# Exploring a minibinder interface with an acyl-CoA thioester hydrolase

Target, an acyl-CoA thioester hydrolase from Gammaproteobacteria: MHPTTSPIKKPFTLLLRVRYGECDAQQVVFNARYADYIDIAMTEYFRAAVGGFQELLDKGLDSQVVSLYIDWHSSAKFDDVLAITVSSTKVGNTSYGFEIVITDFKTQKLIAKSTTTYVMVDTQNYQKTSVPDWLREKLSSSPEIALINQAGVGV

Starting minibinder, 86 residues: SDISVSFTVGEDGHQSFRIHFDEDLFDDFNEEDIRELKREFRKAARNTNSSNPSERRWPETLLEFFFQWVVRKFRRFFRRRRRRRS

Predicted starting complex, target first:
Amino acid sequence: MHPTTSPIKKPFTLLLRVRYGECDAQQVVFNARYADYIDIAMTEYFRAAVGGFQELLDKGLDSQVVSLYIDWHSSAKFDDVLAITVSSTKVGNTSYGFEIVITDFKTQKLIAKSTTTYVMVDTQNYQKTSVPDWLREKLSSSPEIALINQAGVGV
Amino acid sequence: SDISVSFTVGEDGHQSFRIHFDEDLFDDFNEEDIRELKREFRKAARNTNSSNPSERRWPETLLEFFFQWVVRKFRRFFRRRRRRRS
Repeated sequence: MHPTTSPIKKPFTLLLRVRYGECDAQQVVFNARYADYIDIAMTEYFRAAVGGFQELLDKGLDSQVVSLYIDWHSSAKFDDVLAITVSSTKVGNTSYGFEIVITDFKTQKLIAKSTTTYVMVDTQNYQKTSVPDWLREKLSSSPEIALINQAGVGV
Repeated sequence: SDISVSFTVGEDGHQSFRIHFDEDLFDDFNEEDIRELKREFRKAARNTNSSNPSERRWPETLLEFFFQWVVRKFRRFFRRRRRRRS
């Protein structure tokens, strides 16, 4: 009996090393810093999947964050390496969302989960506008580069 | 203004945070919206279940961080202030 399986999809992954300035006196990352980690991961995701945020700006479009949800399951400490995965979820008419999962690279321990939602805006008046078909297509597919290593570790 | 913030602690002790901005906020984001953001963070901080004497430390750090995060995300609105100059 063969089990039913879907093709394994490689989510985009960014590796980041926790730096001293992100931590409290016990070397534990301040929970608020995770919003910055998510911003970094989203920037690299857009670079890999879309050609970067500048590609949107060149077409008179911008991505405007409208929600952020973070669920912390455990802590990270100074010098840990975070593996931050980004998956596109639903692409609506004007909005699009992502799921982000943060794990310890070495141990695989779950650190945090997040979702974020953006709306497409016209850069002249910053009113929401439809997600163009070319962007919808790119968000619906996996980027060719699935791993960005900014942590200086072997993979 | 329509900003919502929540911070919760589950039965197992793990924490979650949510912030949502009305999609139309970006046309006229102003100082009242900033005050409302601060009120929503303070309300969320008071709802945190903690036995630690430092229970307010984390939410105040979060408020400052997310205020700066908002500024970075929406800097164009702040640059388009409508105040007259003399």

The site centers on a target strand whose Val66, Leu68, Ile70 and Trp72 pair, backbone to backbone, with the binder's strand 2. The binder's helix 3 lies alongside, covering target Ala32 and Ala35, forming salt bridges with Asp36 and Asp39, and reaching Tyr126. Its helix 1 sits near target Val119 and Lys128.

All structures and effects on binding here are a computer model's presumably reasonable guesses, not measurements. Each trial modifies the parent, the best design so far.

## Trial 1

Binder Ser16, in strand 2, rests against target Tyr69 and Asp71. What does S16T do?

Prediction: The variant scores level with the parent, which stays. Threonine touches the same residues, so its extra methyl group apparently adds little.

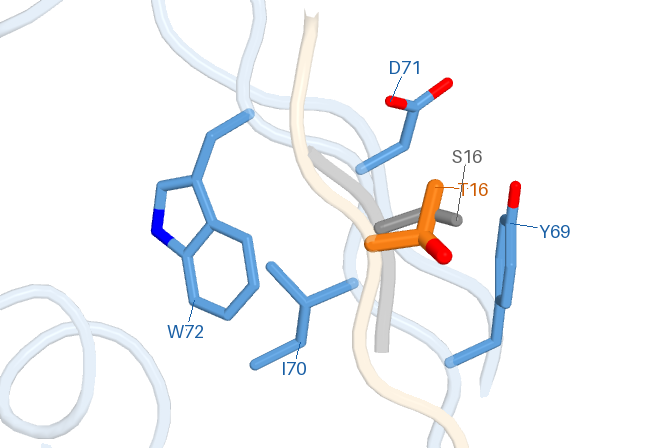
S16T near target Tyr69 and Asp71, with the old side chain gray, the new one orange and target residues blue. These views use one predicted model apiece and draw its polar contacts as dashes; the text follows the consensus of the predictions, so the two can differ.

## Trial 2

In helix 3, binder Leu62 touches target Ala32, Phe66 touches Ala35, and Phe77 touches Tyr126. How do L62I, F66E and F77Y fare together?

Prediction: They are computed to be unfavorable and are dropped. Ile62 meets target Phe30, Glu66 hydrogen-bonds to the Ala32 backbone, and Tyr77 bonds to Asp39 and Gln64. Binder Phe21 and Trp69 lose packing against the target strand. A charge in Phe66's nonpolar setting may cost more than the new bonds return, though no replacement is isolated.

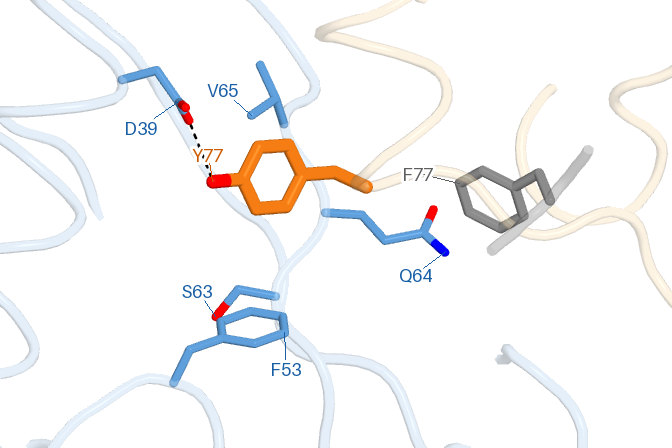
F77Y near target Asp39, Gln64 and Val65, with the old binder overlaid on the new pose.

## Trial 3

Binder Phe17 (strand 2) pairs with target Ile70 and leans on Trp72, Asp27 (helix 1) grazes Tyr126 and Gln127, and Phe65 (helix 3) covers Ala32 and Asp36. What follows from F17L, D27L and F65M?

Prediction: The variant scores far below the parent and is discarded. It cannot be placed reliably on the target, so its contacts are unknown. Losing two aromatic rings from the interface is a plausible cause.

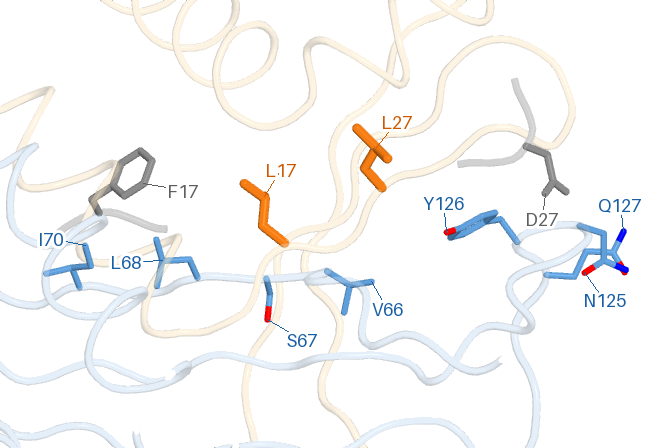
F17L and D27L overlaid on the parent's pose, near target Ile70, Tyr126 and Gln127.

## Trial 4

Binder Phe26, in helix 1, lies against target Gln64 and Val66. What is the effect of F26V?

Prediction: It is predicted to strengthen binding and enters the parent. Valine only skims the target, while binder Phe77 gains contact with Gln64 and binder Trp69 loses its hydrogen bond to Asp39 and its contact with Val65. The ring may have crowded this corner, but the contacts do not clearly explain the gain.

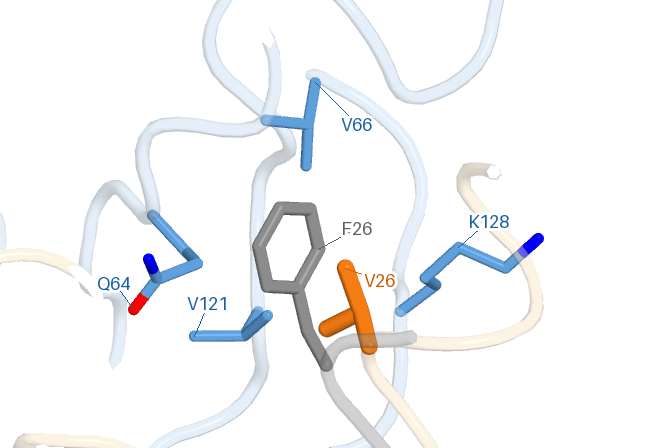
F26V near target Gln64 and Val66, with the old binder overlaid on the new pose.

## Trial 5

Binder Arg81, late in helix 3, just brushes target Tyr126. How does R81K compare?

Prediction: The replacement is computed to be neutral and is not kept. Lysine grazes target Tyr126 and Gln127. Exchanging like charges at the rim probably matters little.

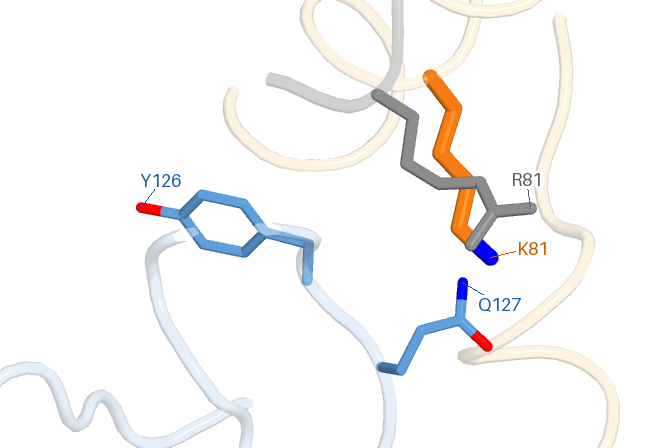
R81K beside target Tyr126 and Gln127.

## Trial 6

Binder Phe7 (strand 1) has no consistent target contact, while Arg18 (strand 2) lies on target Tyr69. What do F7Y and R18S do?

Prediction: The pair scores above the parent, and both are carried forward. Tyr7 lightly touches target Trp72, Ser18 skims Leu68 and Tyr69, and binder Trp69 recovers its hydrogen bond to Asp39. The benefit may be indirect, and neither replacement can claim it alone.

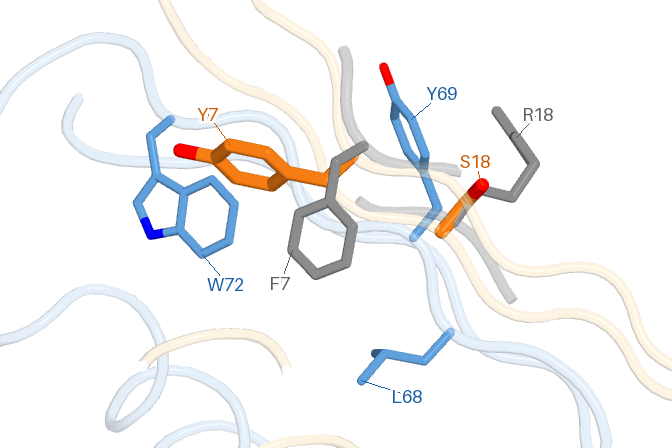
F7Y and R18S near target Leu68, Tyr69 and Trp72.

## Trial 7

In strand 2, binder Phe17 contacts target Ile70 and Trp72, and Phe21 pairs with Val66. Binder Phe66 (helix 3) nestles among Ala32, Ala35, Ile70 and Trp72. What happens with F17Q, F21Y and F66Y?

Prediction: Binding is predicted to weaken greatly, and the parent stands. No dependable bound structure emerges. All three replacements add polar groups, which may be costly to bury here.

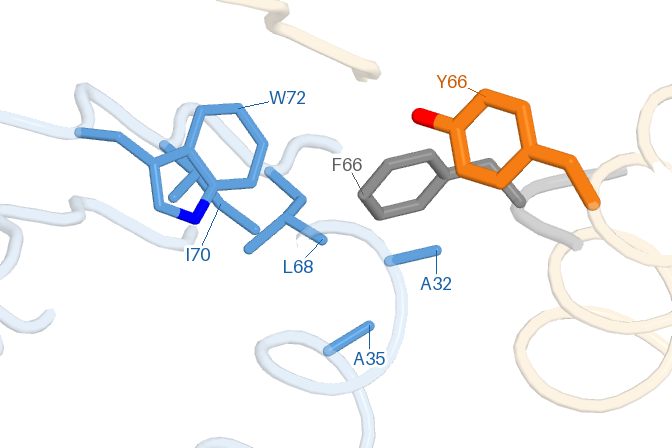
F66Y overlaid on the parent's pose, among target Ala32, Ala35, Ile70 and Trp72.

## Trial 8

Along helix 3, binder Thr61 makes no lasting contact, Arg76 forms a salt bridge with target Asp62 and touches Tyr126, and Phe77 meets Gln64 and Tyr126. How do T61R, R76H and F77Y fare?

Prediction: The set is computed to be favorable and joins the parent. Arg61 lies against target Phe30, as binder Leu62 and Phe65 now do. His76 hydrogen-bonds to Tyr126, while Tyr77 keeps the ring's packing and bonds to the Tyr126 backbone. Anchoring the helix on both target loops probably outweighs the lost salt bridge, though individual contributions are unresolved.

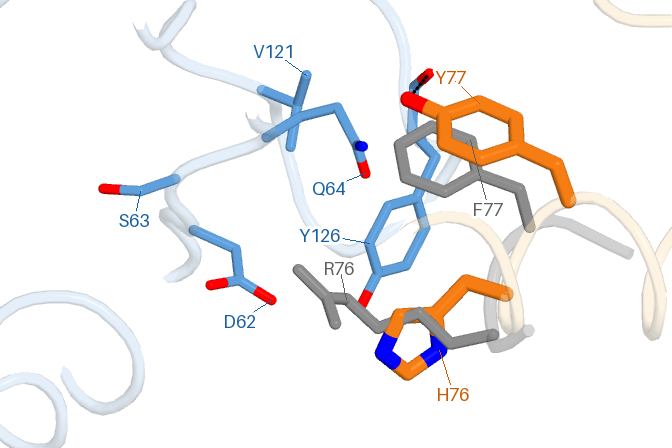
R76H and F77Y near target Asp62, Gln64 and Tyr126.

## Trial 9

In helix 3, binder Phe66 contacts target Ala32, Ala35, Ile70 and Trp72, while Tyr77 engages Gln64 and Tyr126. What results from F66Q and Y77K?

Prediction: This pair is computed to be strongly unfavorable and is set aside. Its placement is uncertain, but flexible polar chains presumably cannot reproduce the rings' packing. Either loss could dominate.

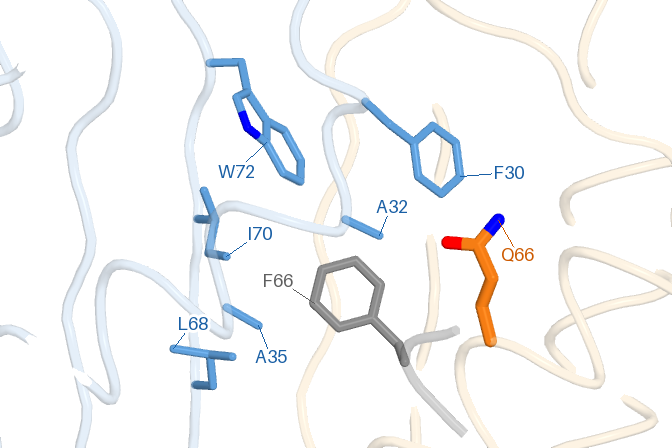
F66Q overlaid on the parent's pose, among target Ala32, Ala35, Ile70 and Trp72.

## Trial 10

In strand 2, binder Gln15, Ile19 and Phe21 pair with and rest against target Trp72, Leu68 and Val66, respectively. Gln15 also hydrogen-bonds to Asn31. What do Q15G, I19V and F21V do?

Prediction: The variant scores about even with the parent and is not adopted. Those side-chain contacts vanish, but the backbone bonds persist and binder Tyr7 settles against Trp72. These positions seem to work mainly through their backbone.

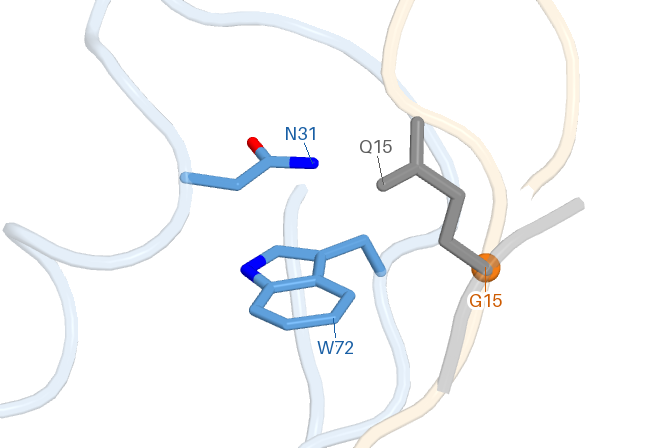
Q15G beside target Asn31 and Trp72.

## Trial 11

In strand 2, binder Phe17 meets target Ile70 and Trp72, and His20 touches Ser67. Binder Val26 (helix 1) now rests on Val119 and Lys128. How do F17Y, H20R and V26T compare?

Prediction: They are predicted to weaken binding sharply, so the parent remains. Tyr17 and Arg20 keep the old contacts, but Thr26 shifts to target Gln64 and Val121. Binder Asp27 releases Lys128, which binder Glu23 picks up, and Leu62 leaves target Phe30. Hydroxyls at nonpolar positions 17 and 26 may be responsible, although the contacts hardly explain so large a drop.

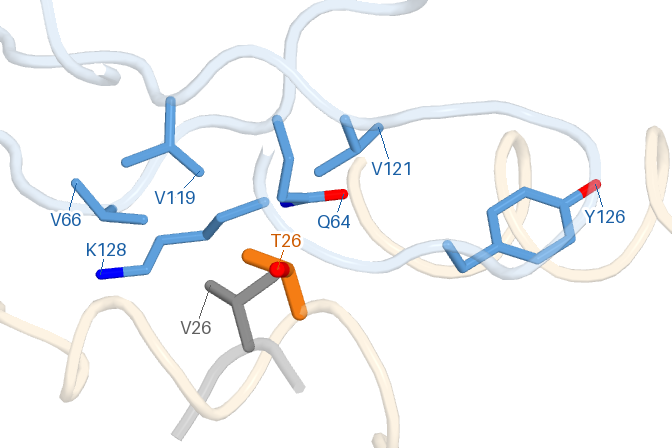
V26T among target Gln64, Val119, Val121 and Lys128.

## Trial 12

In strand 2, binder Ser16 touches target Tyr69, and Ile19 pairs with and leans on Leu68. What comes of S16T with I19V?

Prediction: Computed binding is essentially unchanged, and neither is retained. Thr16 adds contact with target Asp71, while Val19 keeps only its backbone pairing. Both positions again appear to tolerate conservative replacements.

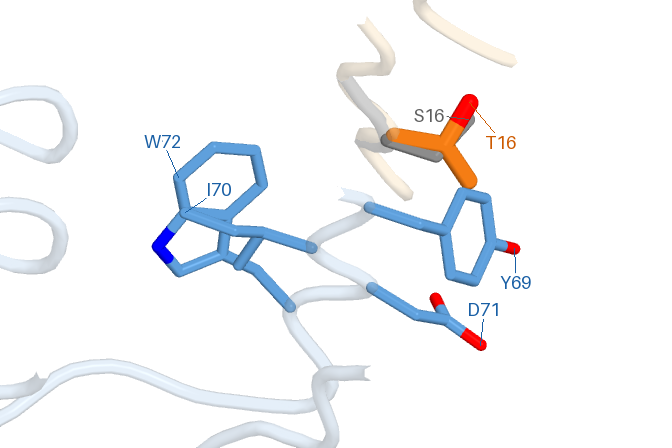
S16T beside target Tyr69 and Asp71.

## Trial 13

Binder His20 (strand 2) touches target Ser67, Asp24 (helix 1) forms a salt bridge with Lys128, and Arg80 (helix 3) hydrogen-bonds to the Asn125 backbone. What do H20L, D24W and R80H do?

Prediction: The result scores below the parent and is dropped. Leu20 and Trp24 make only glancing contact, and His80 rests on target Tyr126. Giving up polar links for little packing is a likely reason.

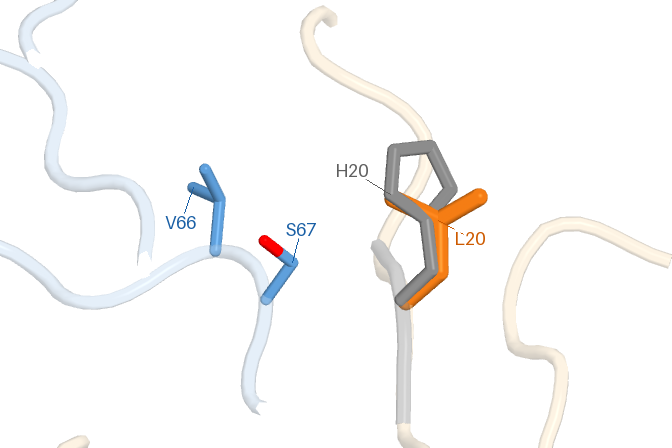
H20L beside target Val66 and Ser67.

## Trial 14

In strand 2, binder Ser16 touches target Tyr69 and Ile19 pairs with Leu68. Binder Phe65 (helix 3) spans Phe30, Ala32, Arg33 and Asp36. How do S16T, I19P and F65Y fare?

Prediction: The combination is computed to be highly unfavorable, gives no trustworthy placement and is rejected. S16T is neutral alone, which points toward the others. Proline lacks the backbone NH used in strand pairing, making it the likelier cause, though Tyr65 may contribute.

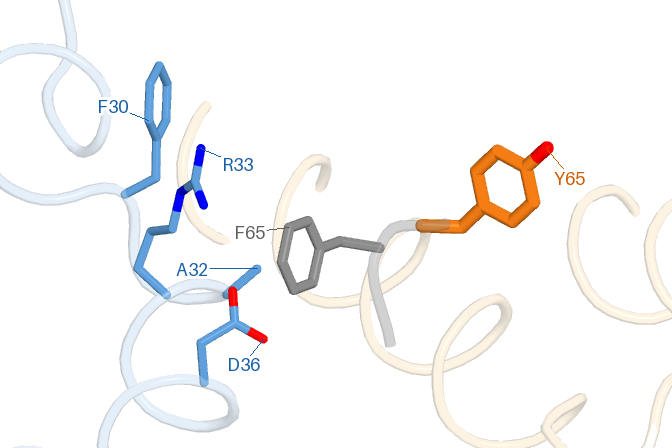
F65Y among target Phe30, Ala32, Arg33 and Asp36.

## Trial 15

In helix 3, binder Trp58 now has no regular target contact, and Phe74 touches target Gln64. What is the effect of W58F and F74T?

Prediction: The pair scores far below the parent and is not kept. Phe58 still lacks a steady partner, and Thr74 scarcely reaches Gln64. Such small contact changes do not explain the loss; perhaps the original rings support the binder's own fold.

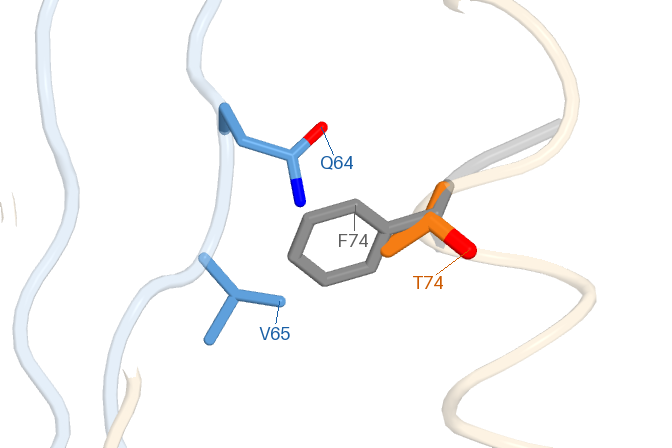
F74T beside target Gln64 and Val65.

## The resulting design

The best design comes from trial 8. It carries F7Y, R18S, F26V, T61R, R76H and F77Y, has a confidently predicted interface and scores far above the start.

Final sequence: SDISVSYTVGEDGHQSFSIHFDEDLVDDFNEEDIRELKREFRKAARNTNSSNPSERRWPERLLEFFFQWVVRKFRHYFRRRRRRRS

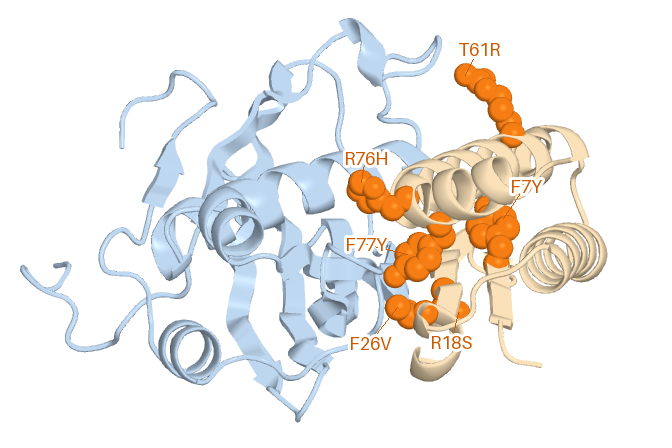
The final complex, with the target pale blue, the binder pale orange and side chains that differ from the start as orange spheres.

## What this target wants

The predictions favor a binder strand whose positions 15, 17, 19 and 21 pair with target Trp72, Ile70, Leu68 and Val66. Smaller residues are tolerated at 15, 19 and 21, while phenylalanine appears preferred at 17.

On helix 3, they favor an aromatic core of Phe65, Phe66 and Trp69 over target Ala32, Ala35 and the adjoining strand, with basic Arg72 and Lys73 facing target Asp36 and Asp39. Binder Arg61, His76 and Tyr77 help as a set, reaching target Phe30 and hydrogen-bonding to Tyr126. On helix 1, valine is preferred to phenylalanine at 26, with Asp24 and Asp27 engaging target Lys128.

The predictions discourage polar side chains at binder positions 17 and 66, proline in the paired strand, removing the charges at 24 and 80, and shrinking Trp58 and Phe74 together. These cautions all come from combined replacements, so each position's share remains an inference.